# Fitting a nanobody to the S1 domain of polyribonucleotide nucleotidyltransferase

How does a binder cover exposed aromatic rings while accommodating the acidic and basic side chains around them? This is the problem posed by the S1 motif domain of polyribonucleotide nucleotidyltransferase from Magnetococcus marinus. The binder is a nanobody (VHH).

Target sequence: GQVYEGKVVRITDFGAFVNILPNKDGLVHISQLANRRVQNVTDVVKEGDVVTVKVLDVDRQGRVKLTMK

Starting nanobody: QVQLQESGGGSVQAGGSLKLSCAASGRTLSSFLGGWFRQAPGQDREFVATIDYDGTTNYADSVKGRFTISRDNAKNTGYLQMNSLKPEDTAVYYCAALDSYGRYATSYQEYWGQGTQVTVSS

Folding the sequences together gives this model.
């Protein structure tokens, strides 16, 4: 449940990668971008945006799942 | 490098079912976030379903309860079971994979299949 202010560093069709700490990025899945239906990731965020995110999970390989909801 | 190839598309009447397959070669799908997307004529491509490394699934609201994404790591193949099909499900369906984004992953490379047509007639 840790909350960060992070910077959007990459947009994909699956969601947005957000840098939350030095050398640590996580993915905000497209389903986690807003409390509404999101057609395109770029409808909600763009590269360079600073967003508030919460950590949902970190797996054994260091993959961080984030939410903006 | 991974190459993805869809199969299982076709024509079906409303209310019918189809199961799509996405065969991968080159690298194992177990290291990717897998997904299905679709594009109807004149529309933007839209998210349908994803399956994470740990098996966690997510679905677009429009297909929730009707479609099921799955993966067979031994066969290096993903699947989309589509039930209760509607004419508005008519589209080209694409499988996709997003490369690892762990500690050292910097590519965020997306890999896409060429698409398979699904046509649902009323």
């Amino acid at each position: 449940g840790q909350v960060y202010e992070g910077k959007v560093v990459r947009i994909t069709d699956f969601g947005a990668f957000v840098n939350i700490l030095p050398n640590k990025d996580g993915l905000v899945h497209i389903s986690q971008l807003a409390n509404r239906r999101v057609q395109n990731v770029t409808d909600v965020v763009k590269e360079g945006d600073v967003v508030t995110v919460k950590v949902l999970d970190v797996d054994r390989q260091g993959r961080v799942k984030l939410t903006m909801k | 490098q991974v190459q993805l190839q869809e199969s299982g598309g076709g024509s079906v009447q409303a209310g019918g079912s189809l199961k799509l397959s996405c065969a991968a070669s080159g690298r194992t799908l177990s290291s990717f976030l897998g997904g299905w997307f679709r594009q109807a004529p004149g529309q933007d491509r839209e998210f349908v379903a994803t399956i994470d490394y740990d098996g966690t699934t997510n679905y677009a609201d429009s297909v929730k309860g009707r479609f099921t994404i799955s993966r067979d790591n031994a066969k290096n193949t993903g699947y989309l079971q589509m039930n209760s099909l509607k004419p508005e499900d008519t589209a080209v369906y694409y499988c996709a994979a997003l490369d690892s984004y762990g500690r050292y992953a910097t590519s965020y490379q997306e890999y896409w299949g060429q698409g398979t047509q699904v046509t649902v007639s009323s």

All structures and outcomes here are computed predictions, and none has been checked by experiment. Numbering runs sequentially along each chain and follows no antibody scheme.

At the start, all three CDR loops and part of the framework meet the target, covering its Phe14, Phe17 and His29 and forming salt bridges with its Asp13, Arg37 and Lys65. Each trial alters the current lead, initially the starting nanobody, and is compared with it.

## 1. Asn58 to Arg

Asn58, in CDR2, rests against target His29. As far as binding goes, the substitution is predicted to be beneficial, and Arg58 enters the current lead. Arginine keeps the His29 contact and also reaches target Gln32, so its greater length may let it cover more of the surface.

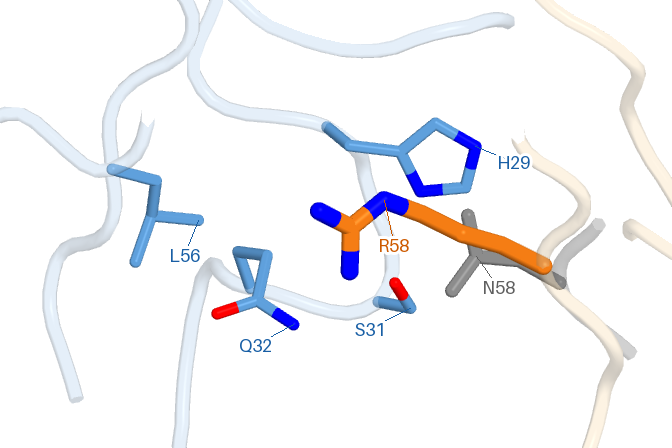
Asn58 to Arg, with the old side chain in gray, the new one in orange, and target His29, Ser31, Gln32 and Leu56 in blue. Dashes in these pictures mark polar contacts in a single prediction; the description keeps to bonds found in a majority of the models.

## 2. Leu33 to Glu and Tyr108 to Glu

Leu33 in CDR1 lies against target Phe14. Tyr108 in CDR3 contacts target Arg10 and Phe17 and hydrogen-bonds to Asp25. When the pair is modeled, the complex is strongly destabilized, and neither is kept. The glutamates still touch the phenylalanines, but the Arg10 and Asp25 contacts disappear. Placing carboxylates against aromatic rings is probably costly, though the loss cannot be assigned to either site.

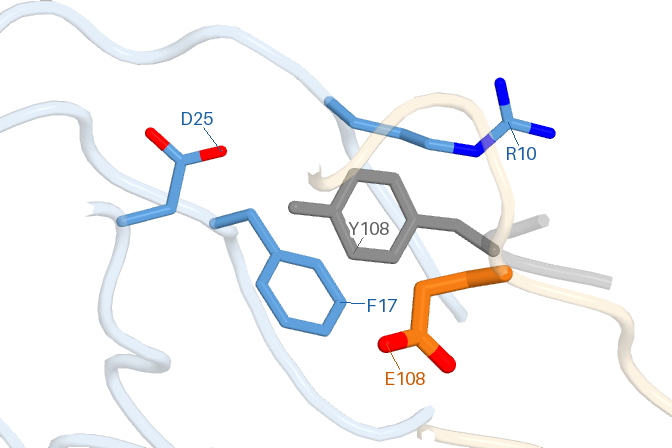
Tyr108 to Glu beside target Arg10, Phe17 and Asp25.

## 3. Asp54 to Thr and Leu98 to Asp

Asp54 in CDR2 forms a salt bridge with target Lys65 but sits near the like-charged target Asp57. Leu98 in CDR3 nestles among target Thr12, Phe14 and Phe17. Predicted affinity falls sharply, and the current lead stands. The variant cannot be placed reliably on the target. A charge in the hydrophobic patch, the removal of a salt bridge, or both could be responsible.

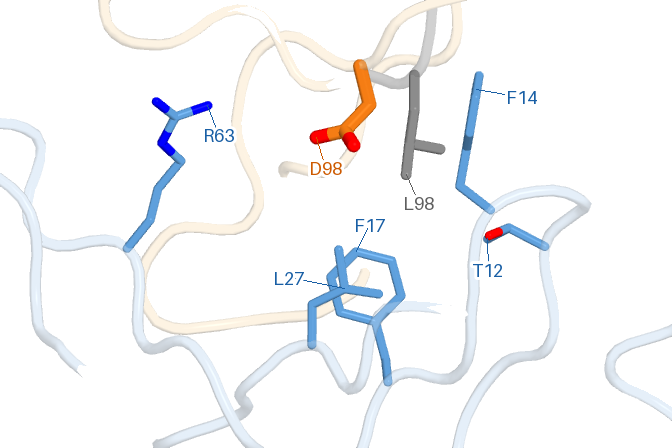
Leu98 to Asp with target Thr12, Phe14, Phe17, Leu27 and Arg63.

## 4. Ala96 to Gln

Ala96, at the base of CDR3, touches target Phe14. For binding, the substitution is predicted to be highly detrimental, and it is dropped. Glutamine still meets Phe14, while binder Glu110 stops packing against target Asp13. A space suited to a methyl group probably accommodates a longer, polar side chain poorly.

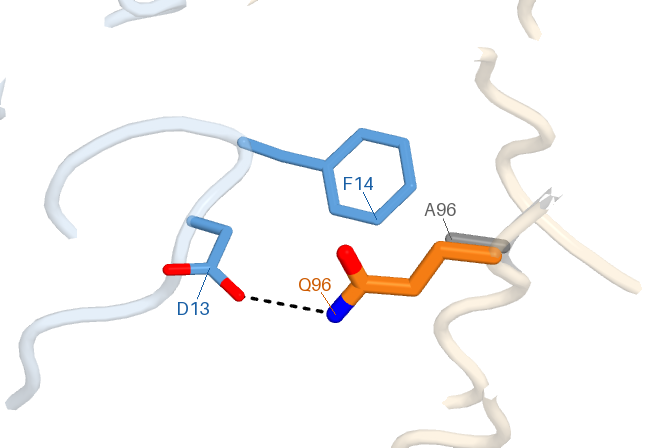
Ala96 to Gln next to target Asp13 and Phe14.

## 5. Leu33 to Pro and Tyr101 to Gly

Leu33 contacts target Phe14, and Tyr101 in CDR3 leans on target Arg63. The modeled complex is greatly destabilized, so both substitutions are discarded. No dependable binding geometry emerges. Proline may distort CDR1, while glycine removes a large ring and may loosen CDR3.

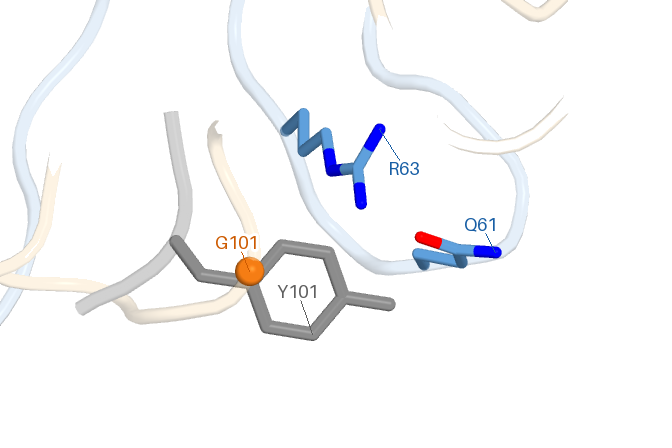
Tyr101 to Gly near target Gln61 and Arg63, with the variant superimposed on the earlier design's pose.

## 6. Ser31 to Asp

Ser31 in CDR1 only grazes target Arg63. Computed affinity is roughly maintained, and the current lead keeps its serine. Aspartate also stays at the fringe of Arg63, and binder Glu110 loses its packing against target Asp13. No salt bridge forms, which may be why the complementary charge adds nothing.

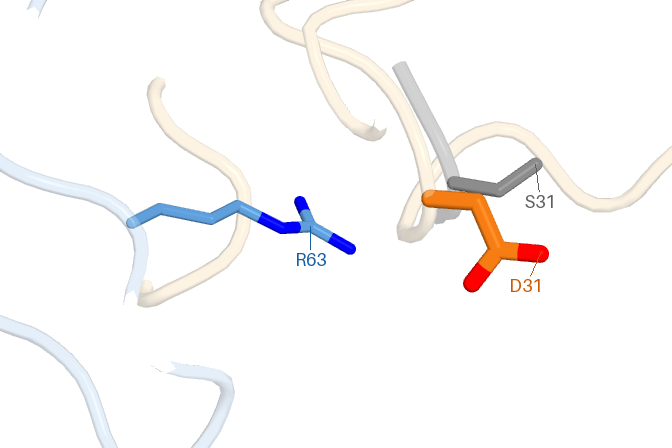
Ser31 to Asp with target Arg63.

## 7. Leu33 to Arg and Leu98 to Asn

Both leucines touch target Phe14, and Leu98 also meets target Thr12 and Phe17. The pair is predicted to be very harmful to binding and is not retained. The nanobody's placement becomes uncertain. A plausible cause is that charged and polar groups replace the hydrocarbon covering the target's rings.

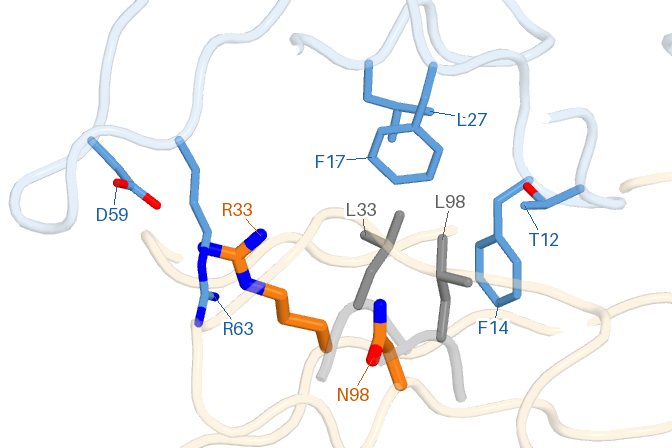
Leu98 to Asn and Leu33 to Arg, overlaid on the earlier design's pose, with target residues including Thr12, Phe14 and Phe17.

## 8. Gly35 to Pro

Gly35, at the end of CDR1, has only marginal contact with target Phe14. With proline modeled here, the complex is severely destabilized, and glycine stays. There is no trustworthy arrangement from which to read new contacts. Proline restricts the backbone and removes its amide hydrogen, so the damage may be to the nanobody's own fold.

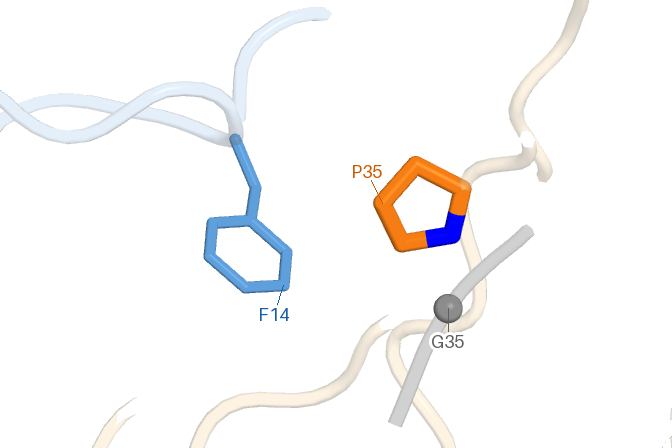
Gly35 to Pro near target Phe14.

## 9. Gly34 to Phe and Leu98 to Pro

Gly34 in CDR1 brushes target Phe14, while Leu98 sits against target Thr12, Phe14 and Phe17. Expected affinity drops steeply, leaving the current lead unchanged. The prediction does not settle on a bound geometry. The added ring may crowd its neighbors, and proline may bend CDR3 away from the aromatic patch.

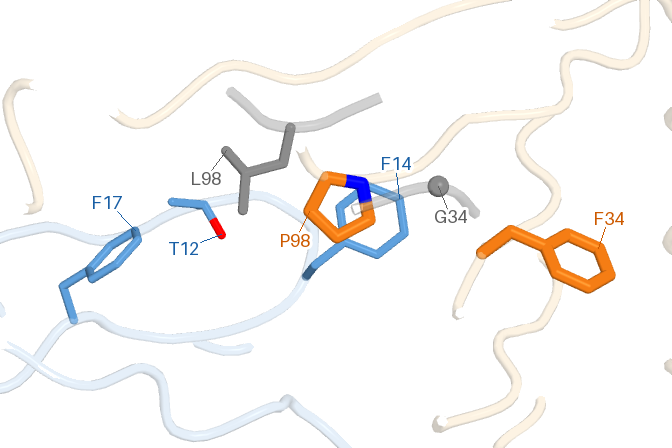
Leu98 to Pro and Gly34 to Phe with target Thr12, Phe14 and Phe17.

## 10. Thr106 to Gly

Thr106 in CDR3 lies just within reach of target Arg10. In terms of predicted binding, the substitution is about neutral, and it is not adopted. Glycine makes no persistent contact with the target, and the result suggests that the threonine side chain contributes little.

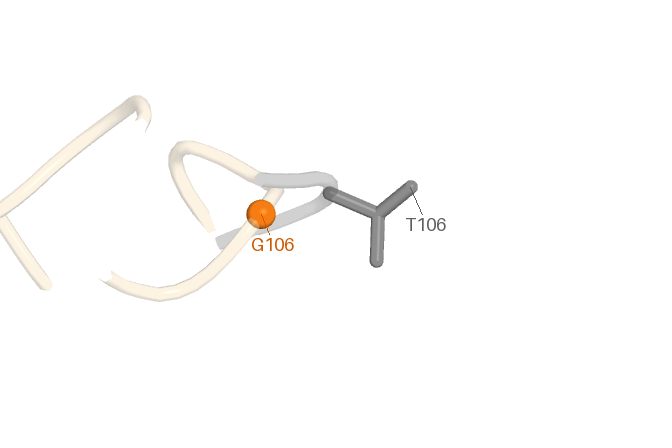
Thr106 to Gly, with no target residue near enough to be drawn.

## 11. Tyr53 to Asn

Tyr53 in CDR2 rests on target Arg63. The modeled complex is essentially unaffected in stability, so the current lead stands. Asparagine preserves the Arg63 contact and adds a hydrogen bond to target Gln61. The ring appears dispensable, or the new bond may offset its loss.

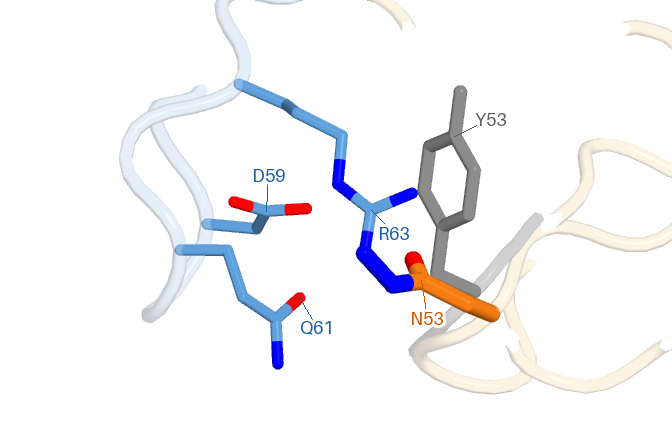
Tyr53 to Asn among target Asp59, Gln61 and Arg63.

## 12. Leu33 to Ile and Tyr53 to Gln

Leu33 contacts target Phe14, and Tyr53 contacts target Arg63. Predicted affinity increases, and both substitutions join Arg58 in the current lead.

Each new residue keeps its predecessor's partner. Elsewhere, binder Tyr101 gains hydrogen bonds from its backbone to target Arg63 and to the backbone of target Val64. Against this, binder Asp54 comes near the like-charged target Asp59, and binder Arg58 and Glu110 lose their packing against target Gln32 and Asp13, respectively. The pair may let CDR3 settle more favorably while Phe14 stays covered, but neither substitution can be credited alone.

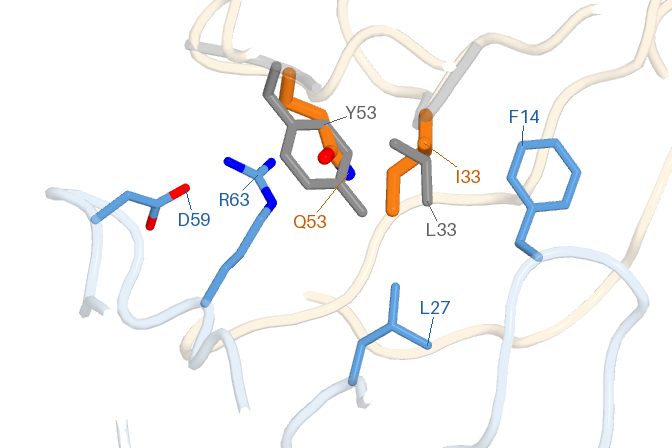
Leu33 to Ile and Tyr53 to Gln with target Phe14, Leu27, Asp59 and Arg63.

## 13. Arg58 to His and Glu110 to Gln

Arg58 lies against target His29. Glu110 in CDR3 touches target Thr12 and hydrogen-bonds to the backbone of target Asp13, close to that residue's negative charge. The pair is predicted to be detrimental to binding and is set aside.

His58 keeps the His29 contact. Gln110 removes the repulsion, retains the other contacts, and adds packing and a hydrogen bond with Asp13. However, binder Tyr101 loses its contact with target Phe17 and its hydrogen bonds to target Arg63 and Val64, which may outweigh the local gains.

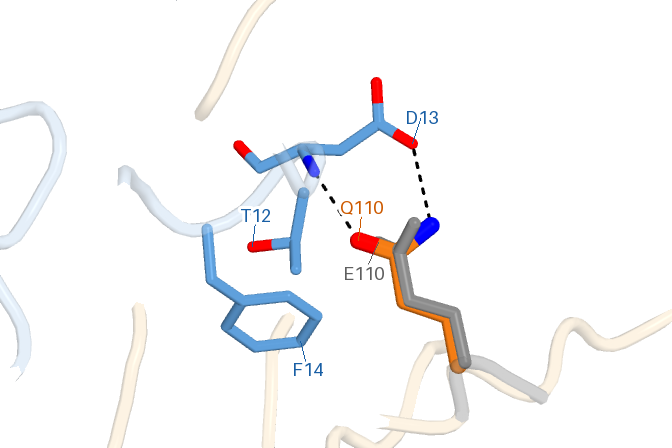
Glu110 to Gln beside target Thr12, Asp13 and Phe14.

## 14. Gly102 to Ala and Gln109 to Gly

Within CDR3, Gly102 skims target Gln61, Gly62 and Arg63, and Gln109 lightly touches target Arg10. When both substitutions are modeled, the complex is destabilized, and neither is kept. Ala102 only grazes Arg63, and Gly109 has no lasting target contact. Binder Glu110 gains packing against target Asp13 and Phe14, but Tyr101 loses target Phe17 and its backbone hydrogen bond to Arg63. Moving a glycine from one position to another may reshape the loop.

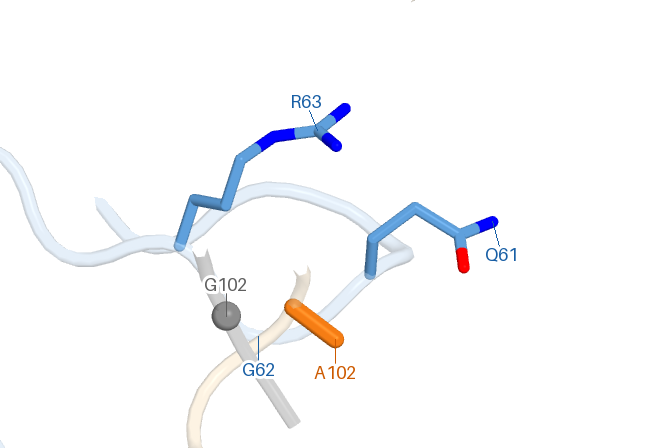
Gly102 to Ala near target Gln61, Gly62 and Arg63.

## 15. Asp54 to Gly and Leu98 to Trp

Asp54 pairs with target Lys65, near target Asp57 and Asp59, while Leu98 covers target Thr12, Phe14 and Phe17. Computed affinity decreases greatly, and the current lead is retained. The bound arrangement is too uncertain to interpret. Tryptophan may be too bulky despite being hydrophobic, and removing the salt bridge could add to the cost.

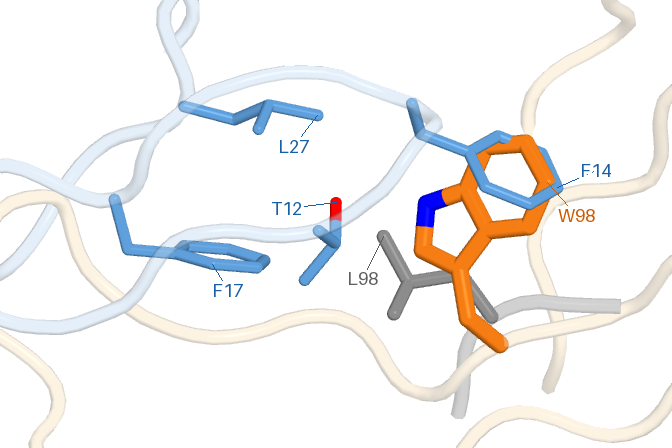
Leu98 to Trp, laid onto the earlier design's pose, with target Thr12, Phe14, Phe17 and Leu27.

## 16. Glu110 to Asn

Glu110 touches target Thr12 and hydrogen-bonds to the backbone of the like-charged target Asp13. For binding, the substitution is predicted to be strongly detrimental, and it is discarded. Asparagine hydrogen-bonds to Asp13 and meets target Phe14, but gives up Thr12 and the backbone bond. Binder Tyr101 also loses its packing against target Phe17 and Arg63 and its bond to target Val64. Reach seems to matter more here than relief of charge repulsion.

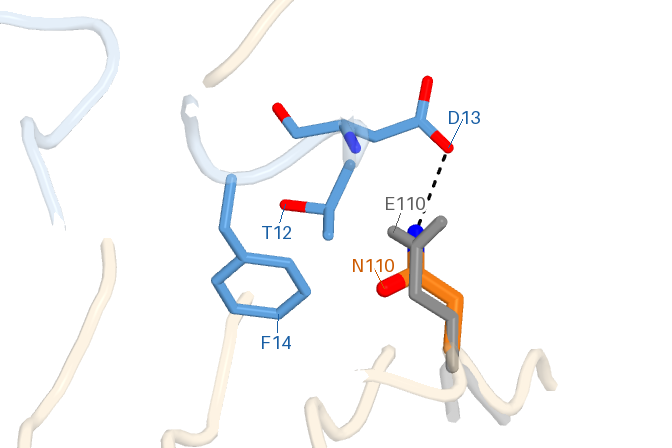
Glu110 to Asn with target Thr12, Asp13 and Phe14.

## 17. Gln53 to Trp

Gln53 sits against target Arg63. With tryptophan modeled in its place, the complex is destabilized, so glutamine stays. The indole contacts target Asp59, Arg63 and Lys65 and hydrogen-bonds to Asp59, and the backbone of binder Ser31 bonds to Arg63. Yet binder Tyr101 loses target Phe17 and its own backbone bond to Arg63. The large ring may gain its contacts at the expense of CDR3.

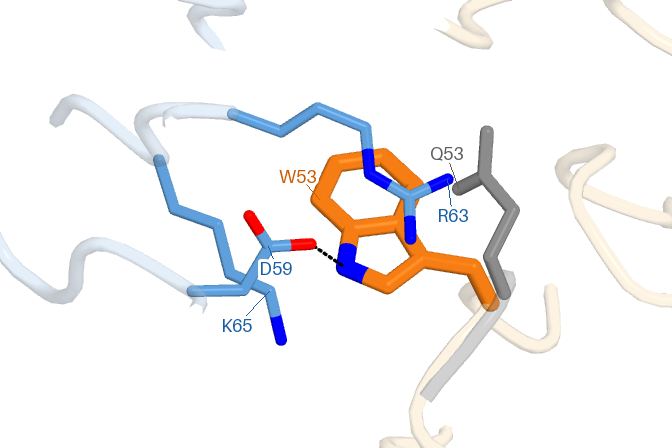
Gln53 to Trp among target Asp59, Arg63 and Lys65.

## 18. Leu98 to Met

Leu98 fits against target Thr12, Phe14 and Phe17. Predicted affinity falls far below that of the current lead, and leucine is kept. Methionine retains these partners and adds target Leu27, and binder Tyr104, Tyr108 and Glu110 also gain contacts. Binder Tyr101, however, loses its hold on target Phe17 and Arg63. Leucine's compact, branched shape may support the loop in a way that flexible methionine cannot.

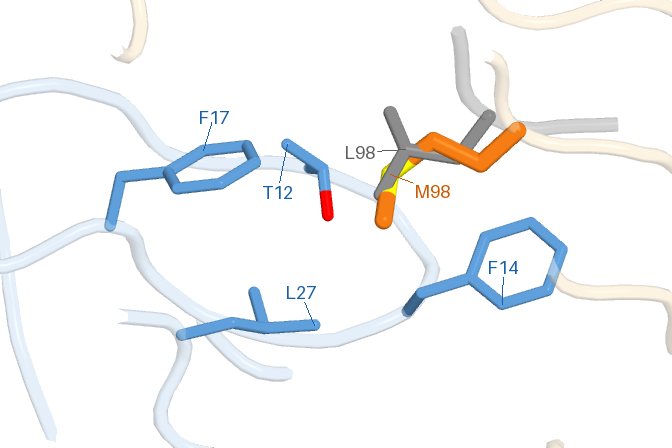
Leu98 to Met with target Thr12, Phe14, Phe17 and Leu27.

## The resulting design

The best design overall combines Leu33 to Ile, Tyr53 to Gln and Asn58 to Arg. Its interface is modeled with confidence, and it is predicted to bind far better than the starting nanobody.

Final sequence: QVQLQESGGGSVQAGGSLKLSCAASGRTLSSFIGGWFRQAPGQDREFVATIDQDGTTRYADSVKGRFTISRDNAKNTGYLQMNSLKPEDTAVYYCAALDSYGRYATSYQEYWGQGTQVTVSS

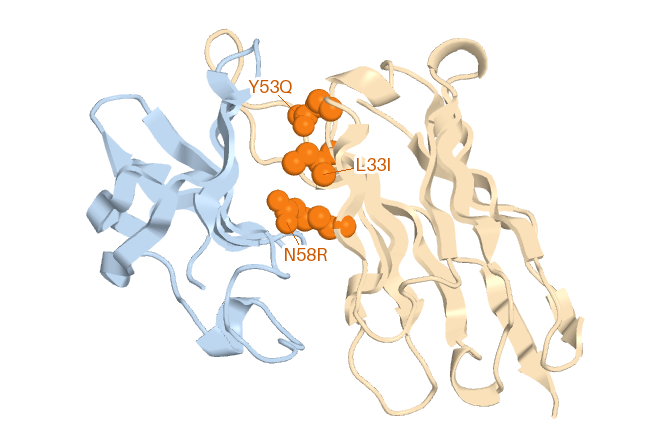
The whole final complex, with the target in pale blue, the binder in pale orange, and side chains that differ from the start as orange spheres.

## What this target wants from a binder

The predictions favor closely fitted hydrocarbon over target Phe14 and Phe17: a branched aliphatic residue at binder position 33, a small one at 96, and leucine at 98, where even methionine fares poorly. Binder Tyr101 and Tyr108 extend this cover and add hydrogen bonds. Neither is tested alone, but lost Tyr101 contacts repeatedly accompany weaker predicted binding.

Around this center, the predictions favor arginine at binder position 58, the reach of glutamate at 110, and a moderately sized residue such as glutamine at 53. The final model also retains salt bridges from binder Arg45 to target Asp13, Glu46 to target Arg37, and Asp52 and Asp54 to target Lys65. Framework Phe37, Phe47 and Trp112 supply further packing, though their contribution is untested.

The changes to avoid, on these predictions, are charge, polarity or extra bulk at the aliphatic positions over the target's rings, proline at binder position 35, and tryptophan at 53. Substitutions at the peripheral positions 31 and 106 make little difference. A side chain that gains contacts locally can still lower predicted affinity, so each substitution is best judged across the whole interface.